Substitutions in a nanobody designed against a Planctomycetota protein-tyrosine-phosphatase

The site addressed on this protein-tyrosine-phosphatase from Planctomycetota poses a problem of mixed chemistry. It is built mostly from loops, which place arginines, a histidine, acidic side chains and a leucine close together. A binder must accommodate charged groups that are costly to remove from water alongside nonpolar surface that benefits from burial. Here a series of nanobody (VHH) variants is compared at this site. All structures and binding outcomes are computational predictions rather than measurements.

Target sequence: MAADAVCALFVCEGNRHRSPTAEKLYSATPGVAARSAGLSSLARVELTEELLAWADVVFVMEARLEKLVRRRFVLGEKRLICLKIPDDYQFMQPELITVLTERLVPHLGEPK

Starting nanobody sequence: QVQLQESGGGLVQPGGSLRLSCAASGFTISDSEMSWVRQAPGEGREWVSDISPDGSDIFYADSVKGRFTIARDNVKNTLYLLMDSLKSDDTAVYYCARYSPERLSERNGFEHWGQGTQVTVSS

Folding the sequences together gives this model.
Amino acid sequence: MAADAVCALFVCEGNRHRSPTAEKLYSATPGVAARSAGLSSLARVELTEELLAWADVVFVMEARLEKLVRRRFVLGEKRLICLKIPDDYQFMQPELITVLTERLVPHLGEPK
Amino acid sequence: QVQLQESGGGLVQPGGSLRLSCAASGFTISDSEMSWVRQAPGEGREWVSDISPDGSDIFYADSVKGRFTIARDNVKNTLYLLMDSLKSDDTAVYYCARYSPERLSERNGFEHWGQGTQVTVSS
């Protein structure tokens, strides 16, 4: 069997800036399988029960989004972590990469 | 004041083509992520396509991939949607929208919407 990767799911509102940046940041990181989604009905990839079932850990960008996920989905023992990153950034913006790295390294290690 | 005005809709047979235009005023279109969103009768809005501010990233919903092309003309400050191989399922009002990821934007991140242009695909 291949070594198991940690399945990390990143969730923001629209799946356009914050969660896709986090996904790309960890896309080549050994030991991490990264995917992203959004809670908006207009998100590029909408969060689903299937995606949540795939994930070992879920990172949400804001406290409001954390509340919505907990209301709409059955999480059981799944880890859900709020990064507290506002919707103020563009895709792959250097400042966003910096703050994502700072908040994700304790959980996922350095991105490669 | 920001305004978006769609045009180019109409009635077309299956397999036909249309080009939608979205004239923008009150902002420079290349400073924003721009989108096409559609709404079929009796349904919610469905995202269609995005283009990044610098034009380097373009995305399509799976339902339109390979048939639709988003483009823009920065000189005319206009967004386009080139629609080929149209199907009855493409019947909808098409909106262009400006994505603005601001902290105060609580609903999907789209701040400004056009009035829409009707596309009807029927035999």

Residues are numbered sequentially along each chain, not by an antibody scheme. In the starting model, binder Asp50 forms salt bridges with target Arg16 and Arg44. Binder Tyr99 and Phe110 also lie against target Arg16, while binder Glu33, Trp47 and Phe59 meet target Arg44. Target Leu42 is surrounded by binder Trp47, Asn108, Phe110 and Trp113, and target His17 by binder Glu33, Tyr99 and Pro101. Each candidate carries one substitution in the binder and is compared with the current lead, initially the starting nanobody.

After F110T, in CDR3, the binder is predicted to bind far more loosely. The phenylalanine ring rests against target Arg16 and Leu42, whereas the threonine candidate cannot be placed reliably on the target. A small, partly polar side chain presumably cannot reproduce the fit of the ring between these residues. Phe110 is retained.

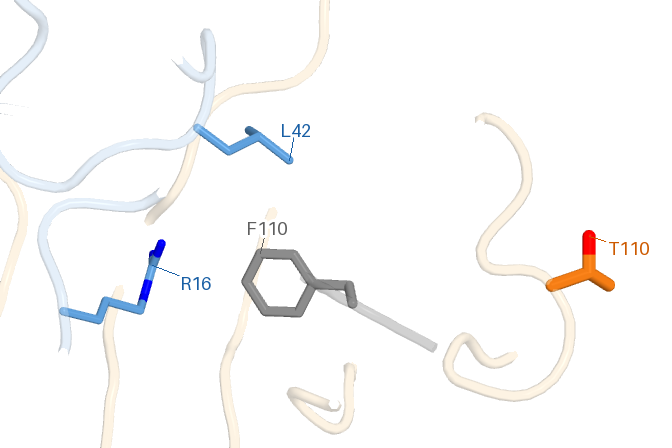
F110T overlaid on the earlier design's pose, with the old side chain in gray, the new one in orange, and target Arg16 and Leu42 in blue. The close-ups each come from a single predicted structure, whose polar contacts are dashed; the description keeps to bonds found in a majority of the models.

In this binder, R103S in CDR3 leaves predicted binding about the same. The arginine only grazes target Asp87 and Asp88, and the serine makes no consistent contact. Elsewhere, binder Arg45 meets target Leu42, and binder Arg107 approaches the similarly charged target Arg64. Arg103 appears to contribute little despite the nearby acids, and the substitution is not carried forward.

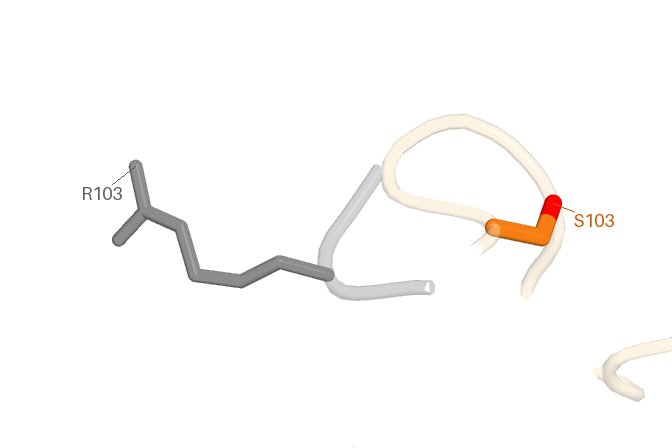
R103S, with the old binder overlaid on the new pose and no target residue near enough to be drawn.

D50K, in CDR2, is best regarded as a large downgrade to predicted binding. The aspartate lies against target Arg16 and Arg44 and pairs with both charges, while the lysine candidate has no dependable binding geometry. A longer, positive side chain between the arginines would be expected to replace attraction with repulsion. The current lead stands.

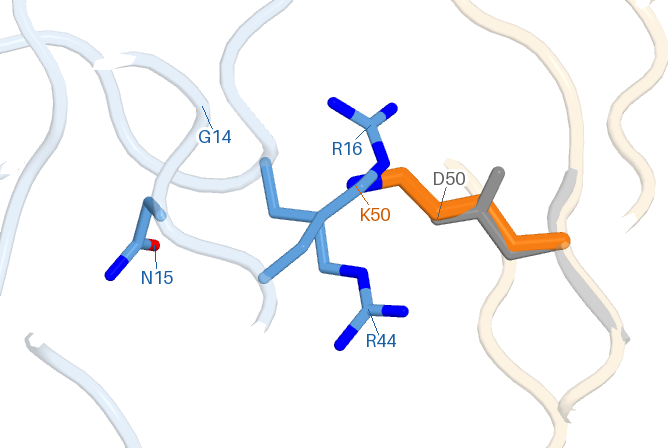
D50K overlaid on the earlier design's pose, with target Gly14, Asn15, Arg16 and Arg44.

After F59Q, also in CDR2, the binder is expected to bind more loosely. Phe59 lies against target Arg44, and with glutamine the placement of the binder becomes uncertain. An aromatic face is a good partner for the flat, cationic end of an arginine, and a flexible amide is probably a poorer one. Phe59 is kept.

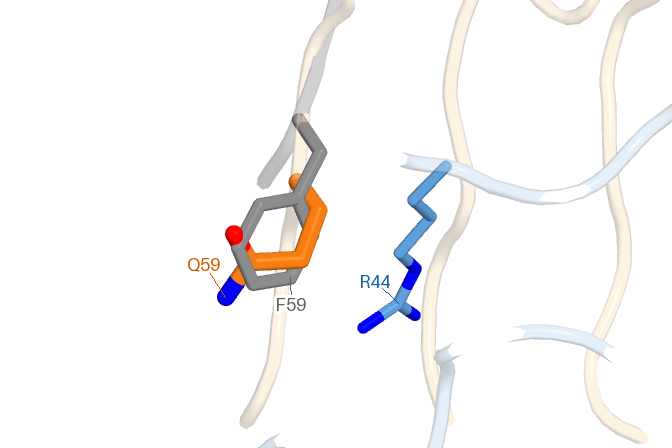
F59Q shown with target Arg44.

In this binder, E33I in CDR1 boosts predicted binding. The glutamate forms a hydrogen bond with target His17 and a salt bridge with target Arg44. Isoleucine gives up both and rests against target Arg16, while binder Arg107 moves near target Arg64. One interpretation is that the polar contacts do not repay the cost of stripping water from the carboxylate, so that nonpolar contact serves better. This candidate becomes the current lead.

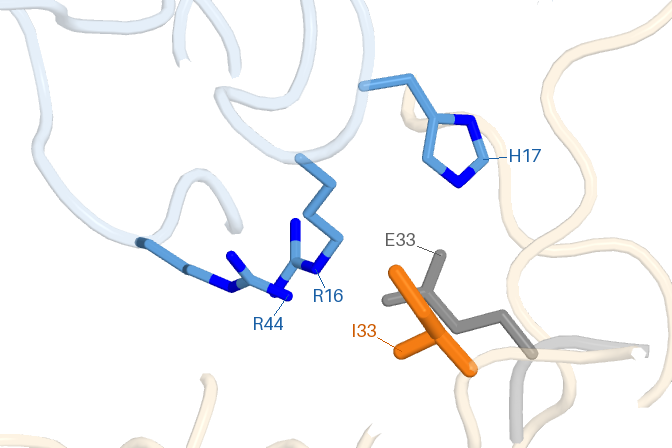
E33I shown with target Arg16, His17 and Arg44.

E102G, in CDR3, can be read as an upgrade to modelled binding. Both glutamate and glycine make only marginal contact with target Asp87. Removing a negative charge near that aspartate may relieve repulsion, and glycine may also let the loop adopt a more suitable backbone conformation, although the comparison cannot separate these effects. E102G joins E33I in the current lead.

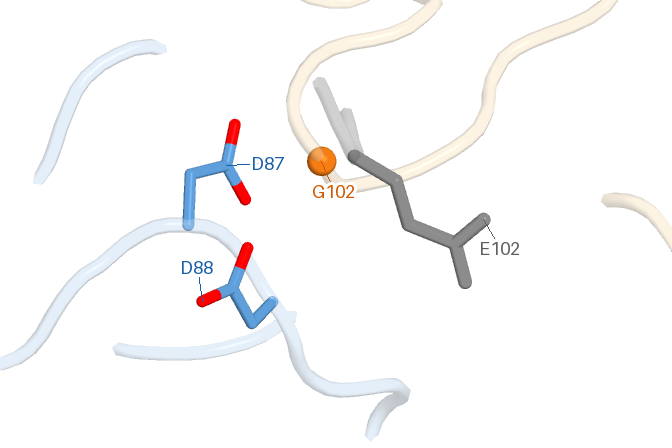
E102G shown with target Asp87 and Asp88.

After D50N, the binder is predicted to bind much more loosely. The aspartate bridges to target Arg16 and Arg44, but no reliable complex emerges with asparagine. Because the amide is nearly the same size as the carboxylate, the result suggests that shape and hydrogen bonding are insufficient here without the negative charge. Asp50 is retained.

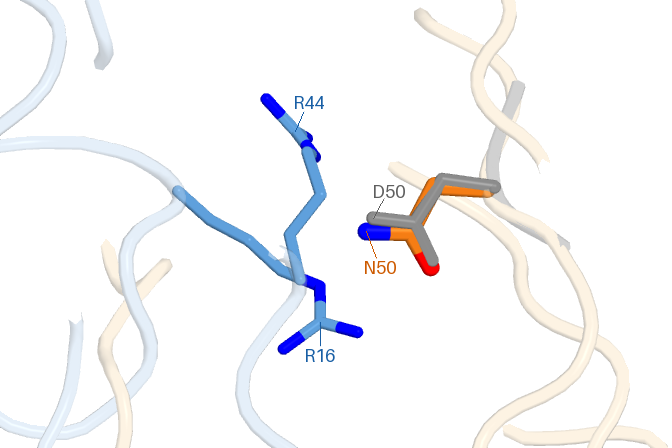
D50N overlaid on the earlier design's pose, with target Arg16 and Arg44.

In this binder, D50E sharply reduces computed binding. Glutamate preserves the salt bridges to target Arg16 and Arg44, but lies against Arg44 where the aspartate lies against Arg16. The binder shifts on the target, with its Ile33 leaving target Arg16 and its Arg107 meeting target Glu13. The extra methylene seems to maintain the charge pairs at the expense of the surrounding fit, implying that length matters as well as charge. The current lead is unchanged.

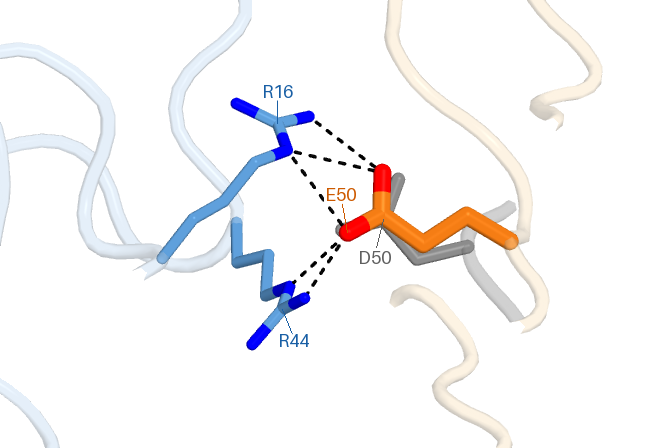
D50E shown with target Arg16 and Arg44.

L104K, in CDR3, amounts to an upgrade to predicted binding. Neither leucine nor lysine touches the target consistently, although binder Pro101 gains contact with target Gln90. An indirect effect on the loop is possible, but contacts at position 104 do not explain the result. The current lead now carries E33I, E102G and L104K.

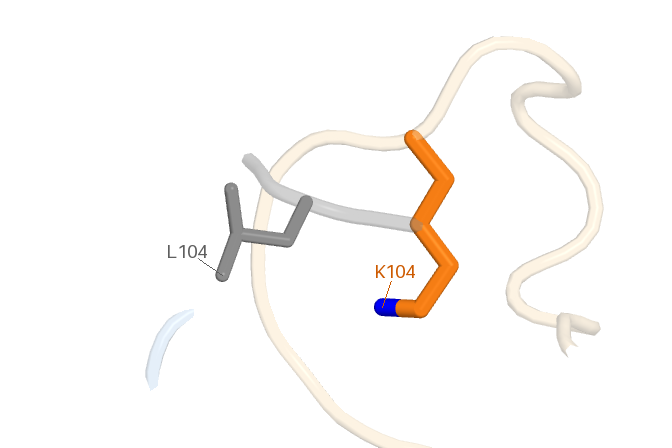
L104K, with no target residue near enough to be drawn.

After Y99I, in CDR3, the binder is expected to bind more loosely. Tyrosine spans target Arg16 and His17, whereas isoleucine reaches only Arg16. Binder Ile33 switches from target Arg16 to His17, and binder Asp50 settles against target Arg44. These adjustments apparently do not compensate for the fit of the tyrosine ring, and the substitution is not kept.

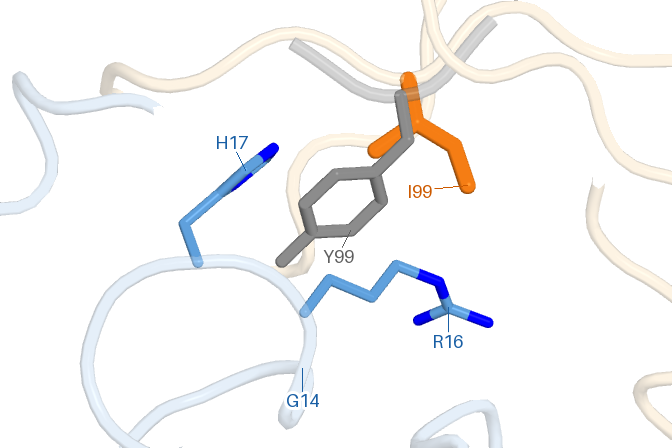
Y99I shown with target Gly14, Arg16 and His17.

In this binder, F59R greatly reduces predicted binding. The new arginine still lies against target Arg44, but now sets one positive charge beside another. Contacts from binder Pro101 to target Gln90 and from binder Arg107 to target Arg64 are also lost. Repulsion added to the loss of the ring may explain why this penalty is larger than the one seen earlier with neutral glutamine. Phe59 stays.

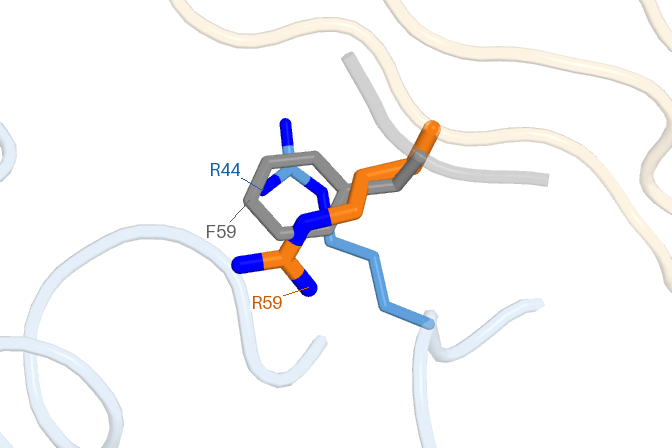
F59R shown with target Arg44.

Y99R represents a large downgrade to modelled binding. Tyrosine contacts target Arg16 and His17, while the arginine candidate cannot be positioned with confidence. The substitution removes the ring and would bring a positive charge next to target Arg16, and both changes plausibly contribute. The current lead stands.

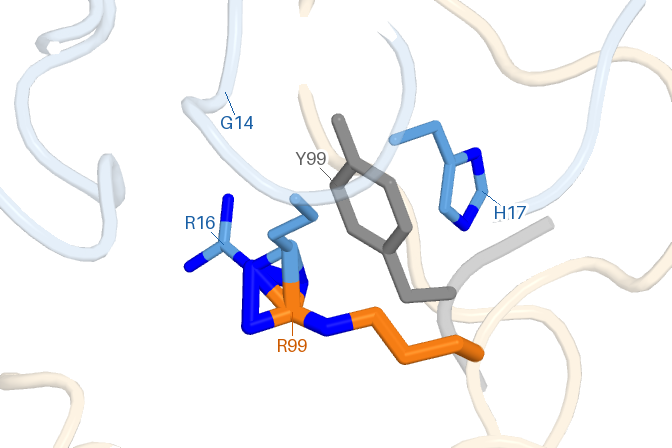
Y99R shown with target Gly14, Arg16 and His17.

After Y99W, the binder is predicted to bind far more loosely. Tryptophan keeps the contacts with target Arg16 and His17, adds a hydrogen bond to His17 and reaches target Gly14. Binder Ile33 and Asp50 gain packing against target His17 and Arg44, respectively, while binder Arg45 and Arg107 lose theirs against target Leu42 and Arg64. The larger ring may disturb the wider interface despite its added local contacts, though the size of the penalty is not clearly explained. Tyr99 is retained.

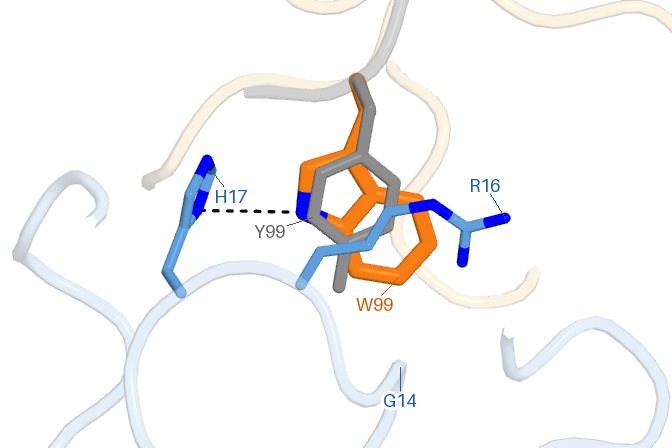
Y99W shown with target Gly14, Arg16 and His17.

In this binder, F110W strongly reduces computed binding. Like phenylalanine, tryptophan touches target Arg16 and Leu42. However, binder Asp50 no longer lies snugly against target Arg16, binder Arg107 withdraws from target Arg64, and binder Ile33 gains contact with target His17. Together with the threonine result, this suggests a space suited to a phenyl ring, with little tolerance for a smaller or bulkier group. The substitution is not kept.

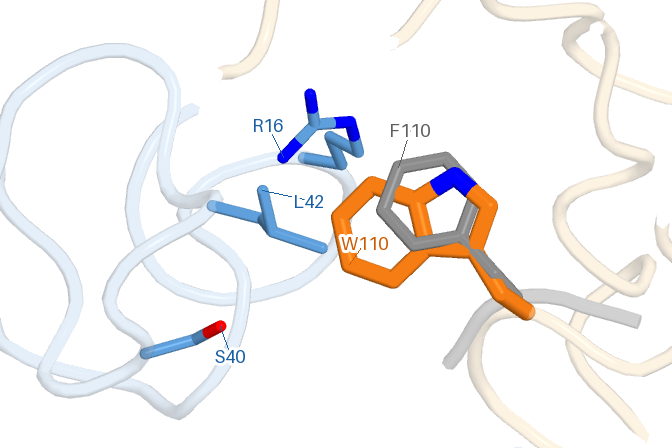
F110W shown with target Arg16, Ser40 and Leu42.

Y99H is best regarded as a large downgrade to predicted binding. Histidine maintains contact with target Arg16 but loses target His17, while binder Asp50 gains packing against target Arg44. The smaller, more polar ring probably covers this patch poorly. Since tryptophan also fares badly, aromatic character alone appears insufficient, and Tyr99 remains.

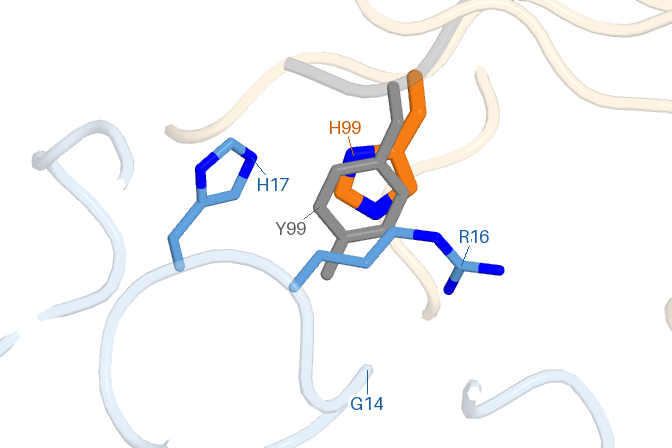
Y99H shown with target Gly14, Arg16 and His17.

After S35D, in CDR1, the binder is expected to bind more loosely. Serine only brushes target Arg16, and aspartate forms a salt bridge with it. At the same time, binder Asp50 and Phe110 lose their packing against that arginine, as does binder Arg107 against target Arg64. The new charge pair may draw target Arg16 out of an already favorable arrangement. The current lead is unchanged.

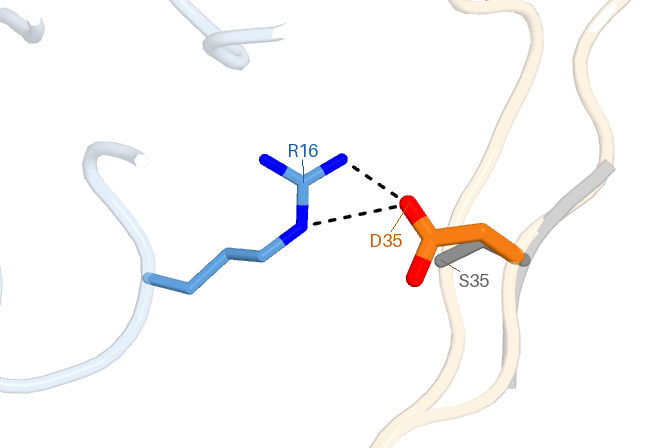
S35D shown with target Arg16.

The best design overall combines E33I, E102G and L104K, and its predicted binding is far better than that of the starting nanobody.

Final nanobody sequence: QVQLQESGGGLVQPGGSLRLSCAASGFTISDSIMSWVRQAPGEGREWVSDISPDGSDIFYADSVKGRFTIARDNVKNTLYLLMDSLKSDDTAVYYCARYSPGRKSERNGFEHWGQGTQVTVSS

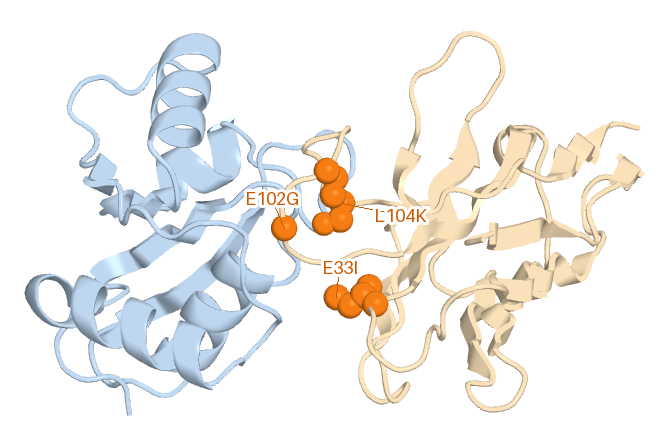
The whole final complex, with the target in pale blue, the binder in pale orange, and the side chains that differ from the start as orange spheres.

The final interface is modelled with confidence and centers on target Arg16, Arg44 and Leu42. The predictions favor aspartate at binder position 50, where both its charge and its short reach appear necessary for pairing with the arginines. Around it they favor particular aromatic side chains on the binder: Phe59 against target Arg44, Tyr99 across target Arg16 and His17, and Phe110 between target Arg16 and Leu42. Binder framework residues Arg45, Trp47 and Trp113 also cover target Leu42, although no candidate tests them.

The predictions further favor nonpolar isoleucine over glutamate at binder position 33, glycine over glutamate at 102 and, for unclear reasons, lysine over leucine at 104. In the final model, binder Gly102 forms a backbone-to-backbone hydrogen bond with target Asp87, binder Pro101 lies along target Asp88, Tyr89 and Gln90, and binder Asp31 makes a backbone hydrogen bond to target Gln90. The changes to avoid are positive charge beside target Arg16 or Arg44, removal or resizing of the rings at binder positions 59, 99 and 110, and an extra acid at binder position 35. At this site, the predictions favor preserving the close fit around these arginines over adding a salt bridge or hydrogen bond that disturbs it.